Fitting a nanobody to a bacterial DNA glycosylase

The site on this putative 3-methyladenine DNA glycosylase from Myxococcia poses a mixed chemical problem. Loops rich in arginine and lysine lie beside aromatic and other nonpolar side chains, so a binder has to complement positive charge and cover greasy surface without stranding polar groups between the two. All structures and binding outcomes here come from computation rather than measurement.

Target sequence: MQPSILQQDFYAQPALVVARELLGAVLVSRLDCGEVMRARIVQTEAYHQHDRACHAFGGRKTKRNAVLFEAGGVAYVYFVYGMHWMFNVVTGDCGTAEAVLIRAVVPVDGATTIARNRGFTSANPAPAVPERWLDGPAKLAQGLGLSGRHNGLVLDGSAAVWLQVGAPVADDRVRTGPRIGVDYAGADALLPWRFWLA

Starting nanobody: QVQLVESGGGLVQAGGSLRLSCAASGFEDDEYDVAWYRQAPGKEREWVAAIDEFKDSTKYADSVKGRFTISRDNAKNTVYLQMNSLKPEDTAVYYCYVNDDDDYWGQGTQVTVSA

Numbering runs sequentially along each chain rather than following an antibody scheme. In the starting model, acidic residues of the binder's CDR1 and CDR3 face target R60 and K63, CDR2 gathers around target Y81 and Y184, and CDR3 covers target F79. Binder framework residues Y37 and W47 hydrogen-bond to the backbone of target G82 and Y81, respectively. Substitutions always refer to the binder, and each round is compared with the baseline, the best design so far.

1. With D52P and K59R, both in CDR2, the variant is predicted to perform far worse than the baseline. Both original residues rest against target Y81, and the variant has no reliable docking arrangement. Proline may distort the loop, or arginine's broader head may fit poorly beside the ring; the pairing leaves this open.

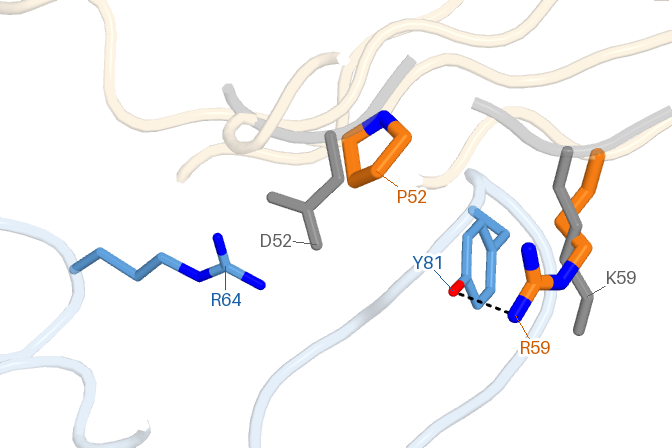
D52P and K59R near target R64 and Y81, with old side chains in gray, new ones in orange and target residues in blue. Only one of the repeated predictions is pictured each time, with dashes for its possible hydrogen bonds; only those that persist from model to model count as bonds in the text.

2. Following D52E and K55P in CDR2, predicted binding is essentially unchanged. The longer glutamate keeps target Y81, adds V80 and hydrogen-bonds to the Y81 backbone. Binder D33 gives up those same contacts and pairs with target R64 instead, so this looks like an exchange of roles. Proline touches target Y184 as the lysine did. The baseline stays.

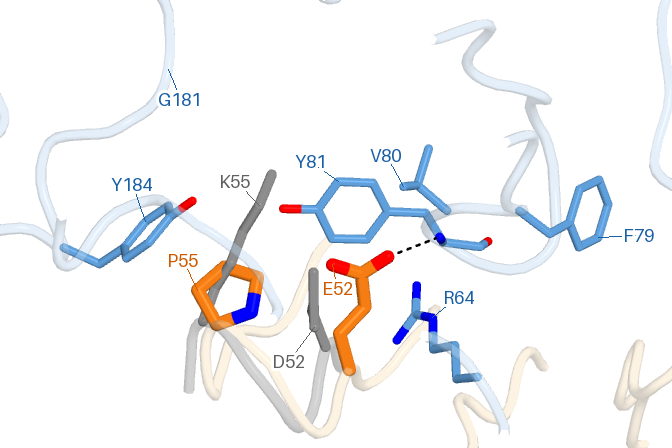
D52E and K55P among target R64, V80, Y81 and Y184.

3. As a result of K59I in CDR2 and Y97F in CDR3, predicted affinity decreases. Binder K59 lay along target Y81 and binder Y97 against target F79 and G82; now the complex cannot be placed with confidence. The tyrosine hydroxyl or the flexible lysine chain may matter, but the two changes cannot be separated.

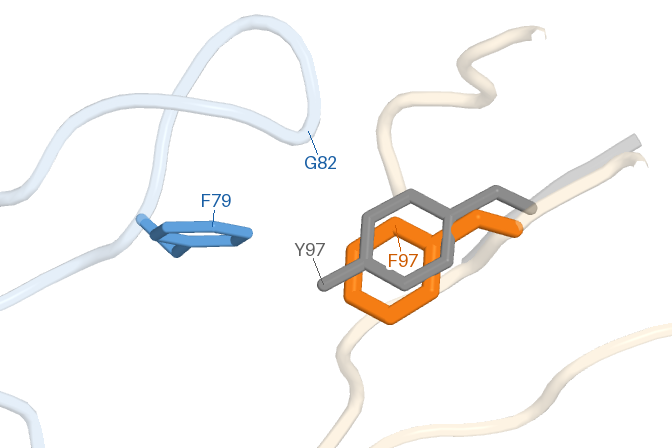
Y97F beside target F79 and G82.

4. For the variant with E28N in CDR1 and F54E in CDR2, the modelled interface binds worse. Asparagine lets go of target K63. The new glutamate forms a salt bridge with target R64, as does binder D33, but the phenyl ring's contacts with target A53, C54, H55 and Y184 disappear. The added charge pairing apparently does not repay these losses.

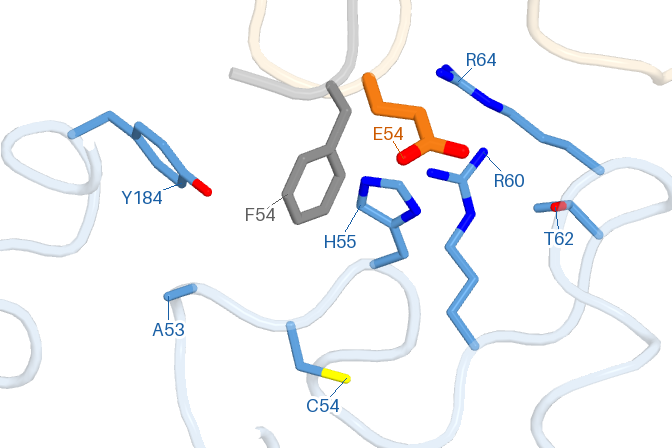
F54E with target A53, C54, H55, R64 and Y184.

5. The variant carrying E28D in CDR1 and N99K in CDR3 is predicted to bind more strongly, and becomes the baseline. Lysine keeps the asparagine's contact with target F79 and reaches W85 too, plausibly because its methylene chain suits aromatic surfaces. The shorter D28 has no persistent partner in this model, and binder E31 loses its salt bridge to target R60. That makes K99 the likelier contributor, though it is not tested alone.

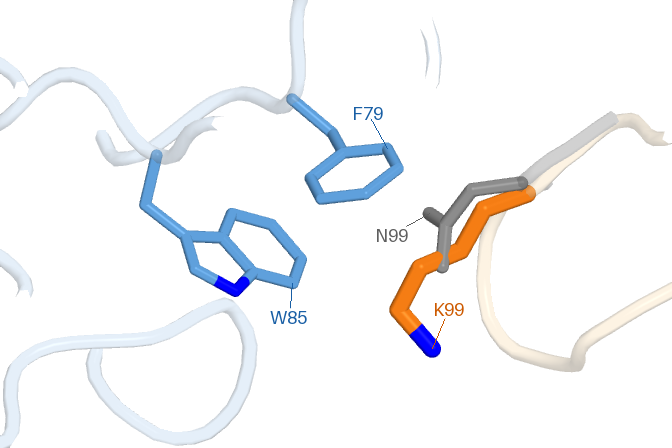
N99K beside target F79 and W85.

6. With Y32L and D33S in CDR1 plus D52E and S57P in CDR2, the variant is computed to outperform the baseline, and all four are carried forward. Binder D33, by now engaging target R64, V80 and Y81, gives way to a serine that only grazes R64. Binder E52 takes over the salt bridge, the packing and the hydrogen bond to the Y81 backbone, while binder E53 also pairs with R64. Proline trades the serine's hydrogen bond to target Y81 for nonpolar contact with Y81 and Y184. Position 32 stays clear of the target. D52E brought no gain in round 2, so it may need these companions, perhaps because S33 removes a competing carboxylate.

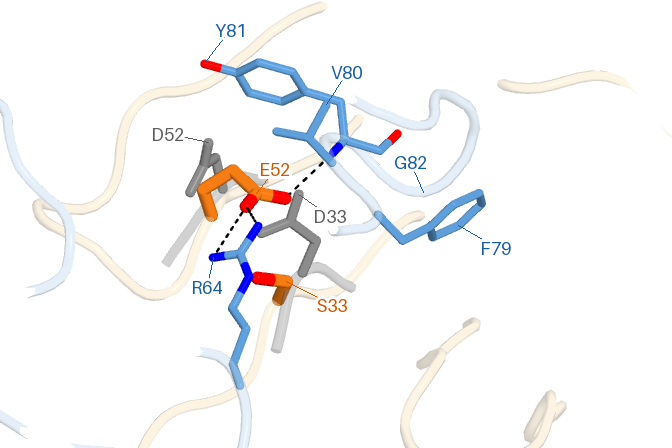
D52E and D33S around target R64, V80 and Y81.

7. Following K59D in CDR2 and Y97V in CDR3, the complex shows greatly impaired binding in the prediction, with no dependable pose. Aspartate lacks the long chain that lysine laid against target Y81, and valine probably cannot span target F79 and G82 as tyrosine did. Either loss could be responsible.

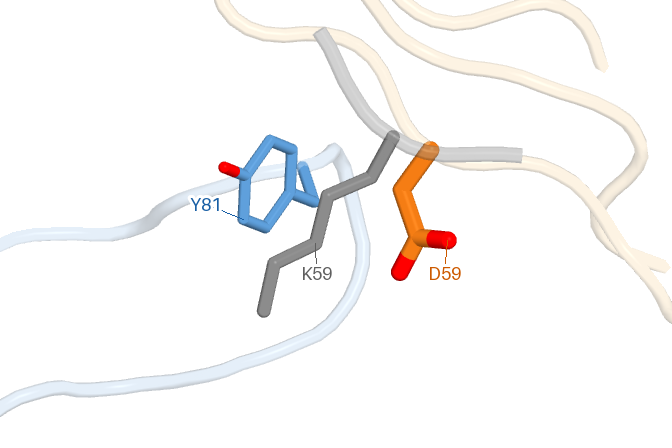
K59D next to target Y81.

8. As a result of D28E, A50D, E53L and Y97S, spread across all three CDRs, expected affinity drops sharply. Docking becomes uncertain, so only the old contacts can guide us. Binder D28 had settled into a salt bridge with target K63, and binder E53 paired with target R64. A50D puts a charge where a methyl group met target Y81, and Y97S removes the ring covering target F79 and G82. There are too many suspects to choose one.

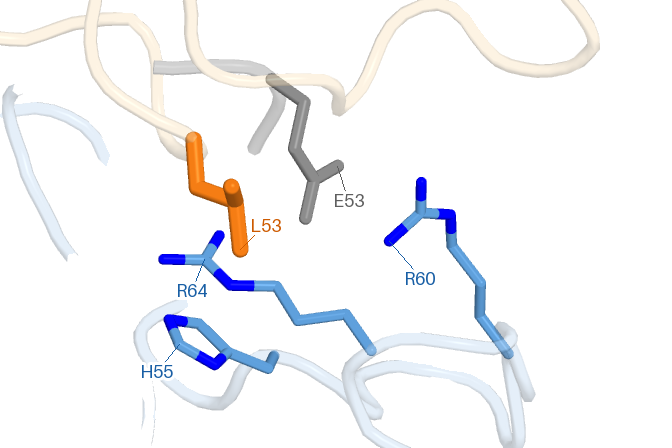
E53L near target H55, R60 and R64, with the variant superimposed on the earlier design's pose.

9. For the variant combining E31D, E53W, F54Y and D101F, again across all three CDRs, the interface is predicted to bind about the same. Binder D31 turns a marginal contact with target R60 into a salt bridge and adds a backbone hydrogen bond to R64. Tyrosine keeps target H55 and Y184, leaves A53 and C54, and hydrogen-bonds to the backbone of target R52. Meanwhile tryptophan abandons target R64, and phenylalanine touches target K63 without a charge to offer. Gains and losses seem to cancel, and the baseline stands.

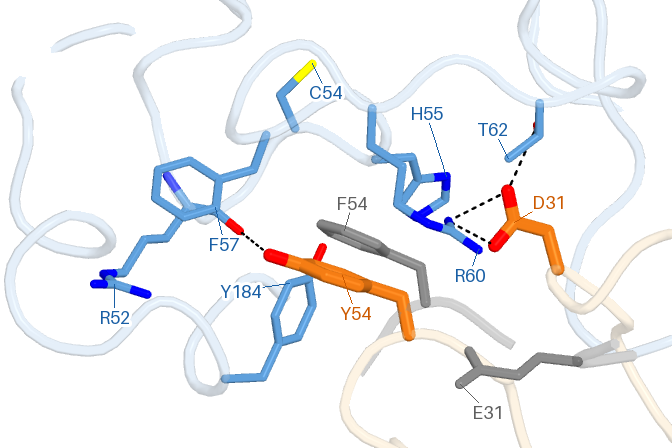
F54Y and E31D with target R52, H55, R60 and Y184.

10. The variant with A50L and F54W in CDR2 and K99Y and D101L in CDR3 is expected to bind far less strongly. No convincing complex emerges. Bulkier side chains now occupy the positions facing target Y81, the H55 patch and the F79/W85 pair, while the leucine at 101 cannot form a salt bridge with target K63. Crowding is a reasonable guess, but its location is unknown.

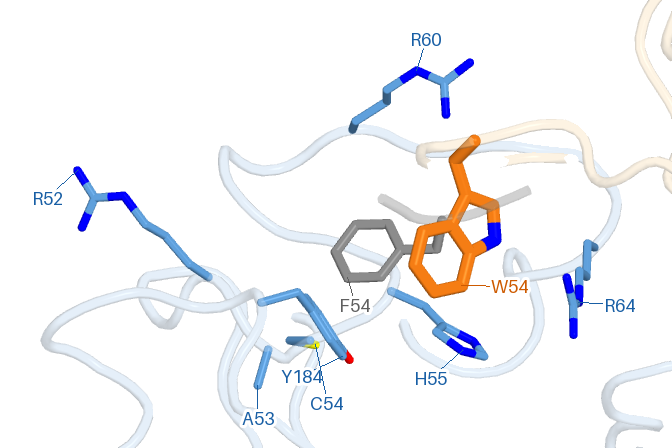
F54W among target A53, C54, H55 and Y184.

11. With F54P in CDR2 and D100E in CDR3, the variant performs worse than the baseline in the calculation. Proline loses the ring's hold on target A53, C54, H55 and Y184, and glutamate fails to retain the aspartate's salt bridge to target K63. Binder E53, K55 and P57 also slip from target R64, Y184 and Y81, respectively, suggesting that much of CDR2 is disturbed.

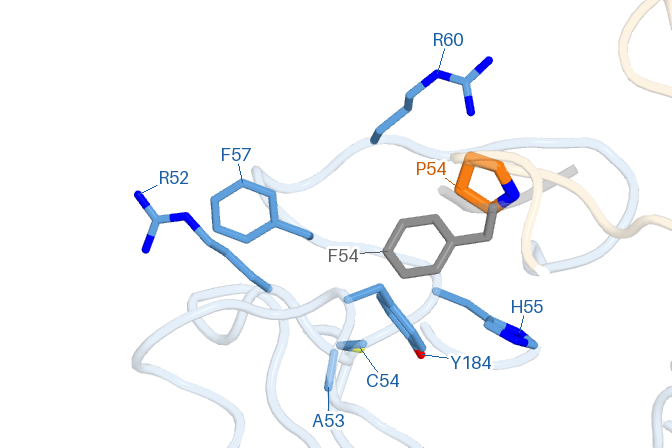
F54P near target A53, C54, H55 and Y184.

12. Following Y97N and D101S in CDR3, predicted binding is severely impaired, and the nanobody finds no well-defined placement. Small polar groups replace both the ring against target F79 and G82 and a carboxylate paired with target K63. The round 9 variant stayed docked without D101, so suspicion falls more heavily on Y97N.

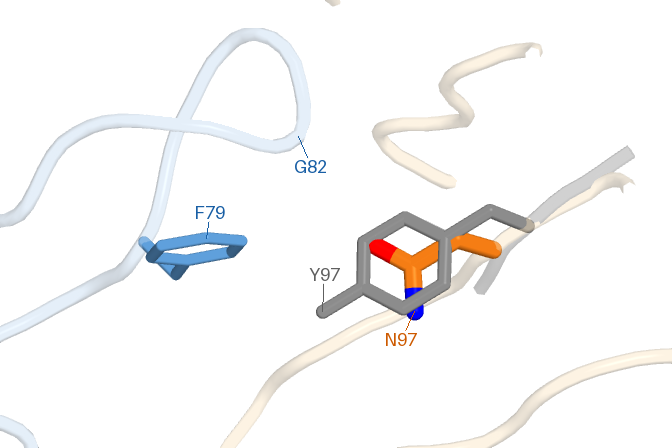
Y97N facing target F79 and G82.

13. As a result of D28E in CDR1 and Y97L in CDR3, computed affinity falls steeply, and the binding mode is unresolved. Binder D28 had paired with target K63, but the starting design docked with glutamate there, which points toward the leucine. Hydrophobicity alone seems insufficient against target F79 and G82, where tyrosine offers a flat ring and a polar tip.

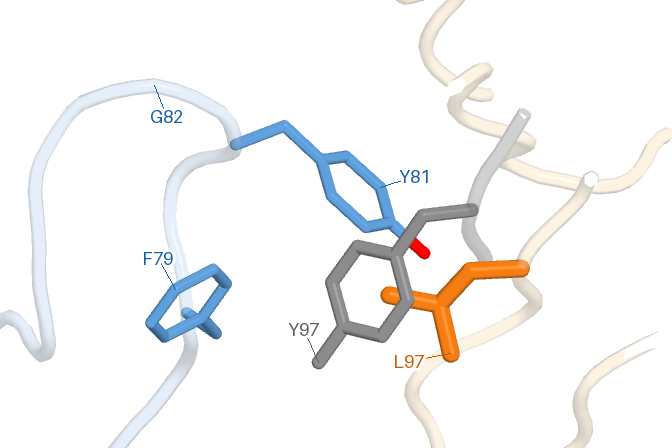
Y97L with target F79, Y81 and G82.

14. For the variant with E52F and E53W in CDR2, the interface is predicted to bind far worse. Phenylalanine still meets target V80 and Y81 but cannot hydrogen-bond to the backbone, tryptophan finds no lasting partner, and both salt bridges to target R64 vanish. The nanobody repositions: CDR1 picks up target H55, R60 and R64, while binder D28 leaves target K63 and binder F54 leaves target A53 and C54. E53W was tolerated in round 9 with E52 present, so losing E52, or both acids together, probably does the damage.

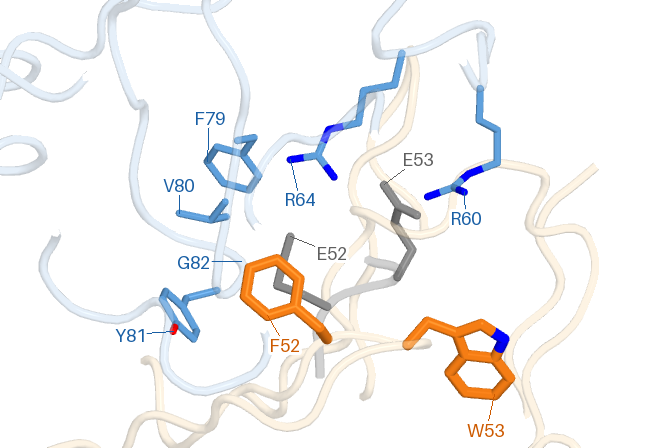
E52F and E53W beside target R64, V80 and Y81.

15. The variant with F54L and T58Y in CDR2 is expected to bind less strongly. Of the phenyl ring's partners, leucine keeps only target H55, while position 58 merely brushes target Y81 before and after. Binder D56 gains contacts with target Y81 and Y184, but binder P57 loses Y81. Reduced coverage at position 54 is the simplest reading.

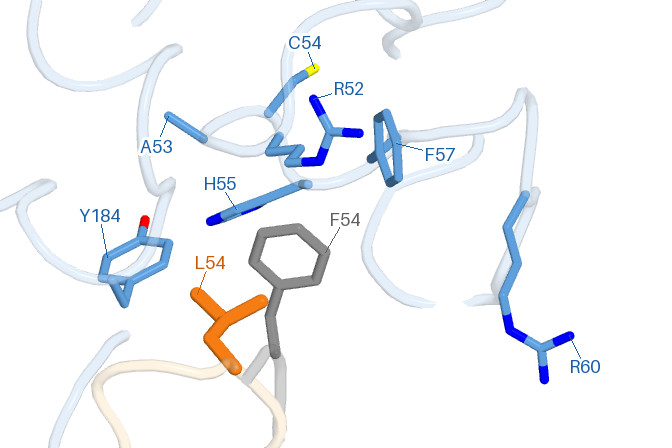
F54L near target A53, C54, H55 and Y184.

16. With E52W and P57I in CDR2, the variant is predicted to fall short of the baseline. Tryptophan spreads across target H55, Y78, V80 and Y81, and isoleucine keeps proline's contacts with target Y81 and Y184. Binder S33 takes over the hydrogen bond to the target Y81 backbone, and binder D30 pairs with target R60. However, neither binder position 52 nor 53 now bridges to target R64, and binder F54 loses target A53 and C54. Extra nonpolar contact appears a poor substitute.

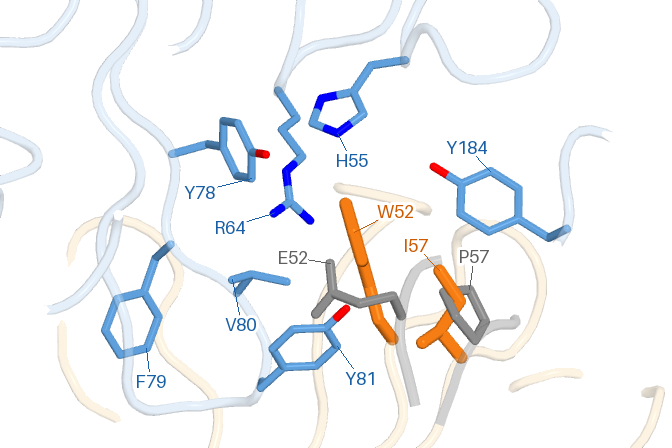
E52W and P57I among target H55, R64, Y78, V80, Y81 and Y184.

17. Following E53P and K55L in CDR2, the complex shows improved predicted binding, and both join the baseline. Leucine keeps target Y184 and adds target R52, plausibly helped by removing a positive charge near that arginine. Proline gives up the glutamate's salt bridge to target R64, which binder E52 still supplies, and may stiffen the loop. Binder F54 moves from target A53, C54 and Y184 toward R60 and T62, and binder D29 grips target K63 through packing and a hydrogen bond to its backbone. Neither substitution can be credited alone.

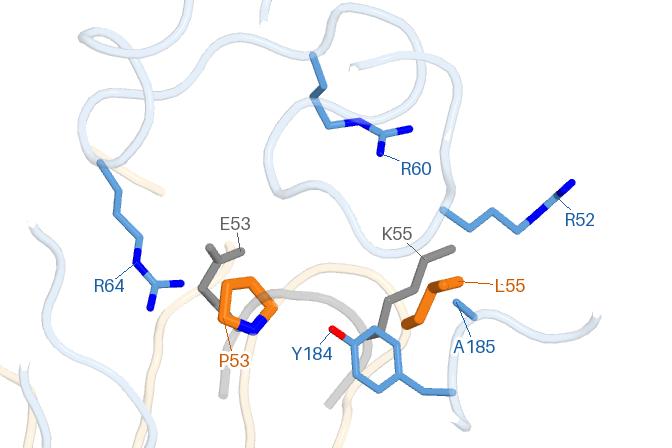
K55L and E53P with target R52, R60, R64 and Y184.

18. As a result of F54L and L55V in CDR2, predicted affinity decreases greatly. Leucine loses the ring's contacts with target R60 and T62 and only skims H55. Valine keeps target Y184 but no longer reaches R52, and binder D29 loses its hydrogen bond to target K63. Both smaller side chains seem to leave this edge of the interface underfilled.

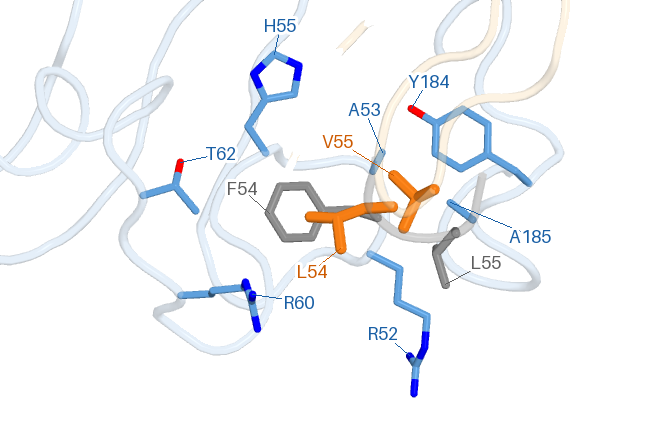
F54L and L55V near target R52, H55, R60, T62 and Y184.

The best design is the one from round 17, carrying E28D, Y32L, D33S, D52E, E53P, K55L, S57P and N99K. It is predicted to bind far better than the starting nanobody, with a confidently modelled interface.

Final sequence: QVQLVESGGGLVQAGGSLRLSCAASGFDDDELSVAWYRQAPGKEREWVAAIEPFLDPTKYADSVKGRFTISRDNAKNTVYLQMNSLKPEDTAVYYCYVKDDDDYWGQGTQVTVSA

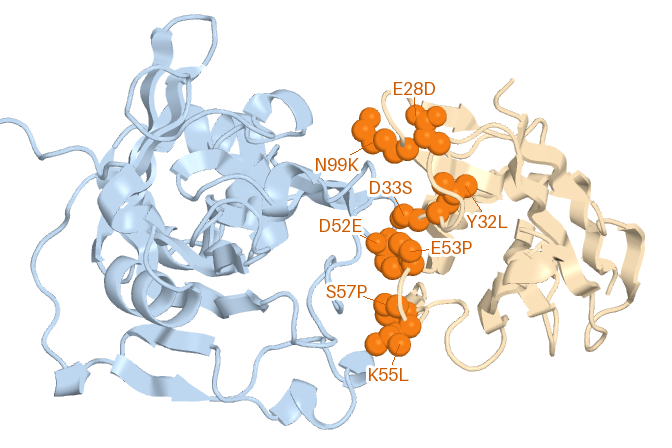
The whole final complex, with the target in pale blue, the binder in pale orange and side chains that differ from the start as orange spheres.

The predictions favor close packing around the target's aromatic residues, bordered by well-placed acids. Target Y81 is the hub, met by binder A50, E52 and K59, with framework W47 and Y37 holding the backbone there and at G82. Glutamate suits binder position 52 because it can pack, hydrogen-bond and pair with target R64 at once. Target K63 is served by binder aspartates 28, 29, 100 and 101. Target F79 takes binder Y97 and the long chain of K99, which also reaches target W85. At the CDR2 edge, the models prefer a phenylalanine-sized ring at 54, with tyrosine apparently tolerated, and leucine at 55 and proline at 57 against target Y184.

The predictions argue against replacing binder Y97 or K59, since every variant that does so loses a trustworthy pose, though always alongside another substitution. They also disfavor aromatics at 52, nonaromatic residues at 54 and adding bulk at several contact positions at once. The acid at 53 appears dispensable as long as binder E52 still pairs with target R64.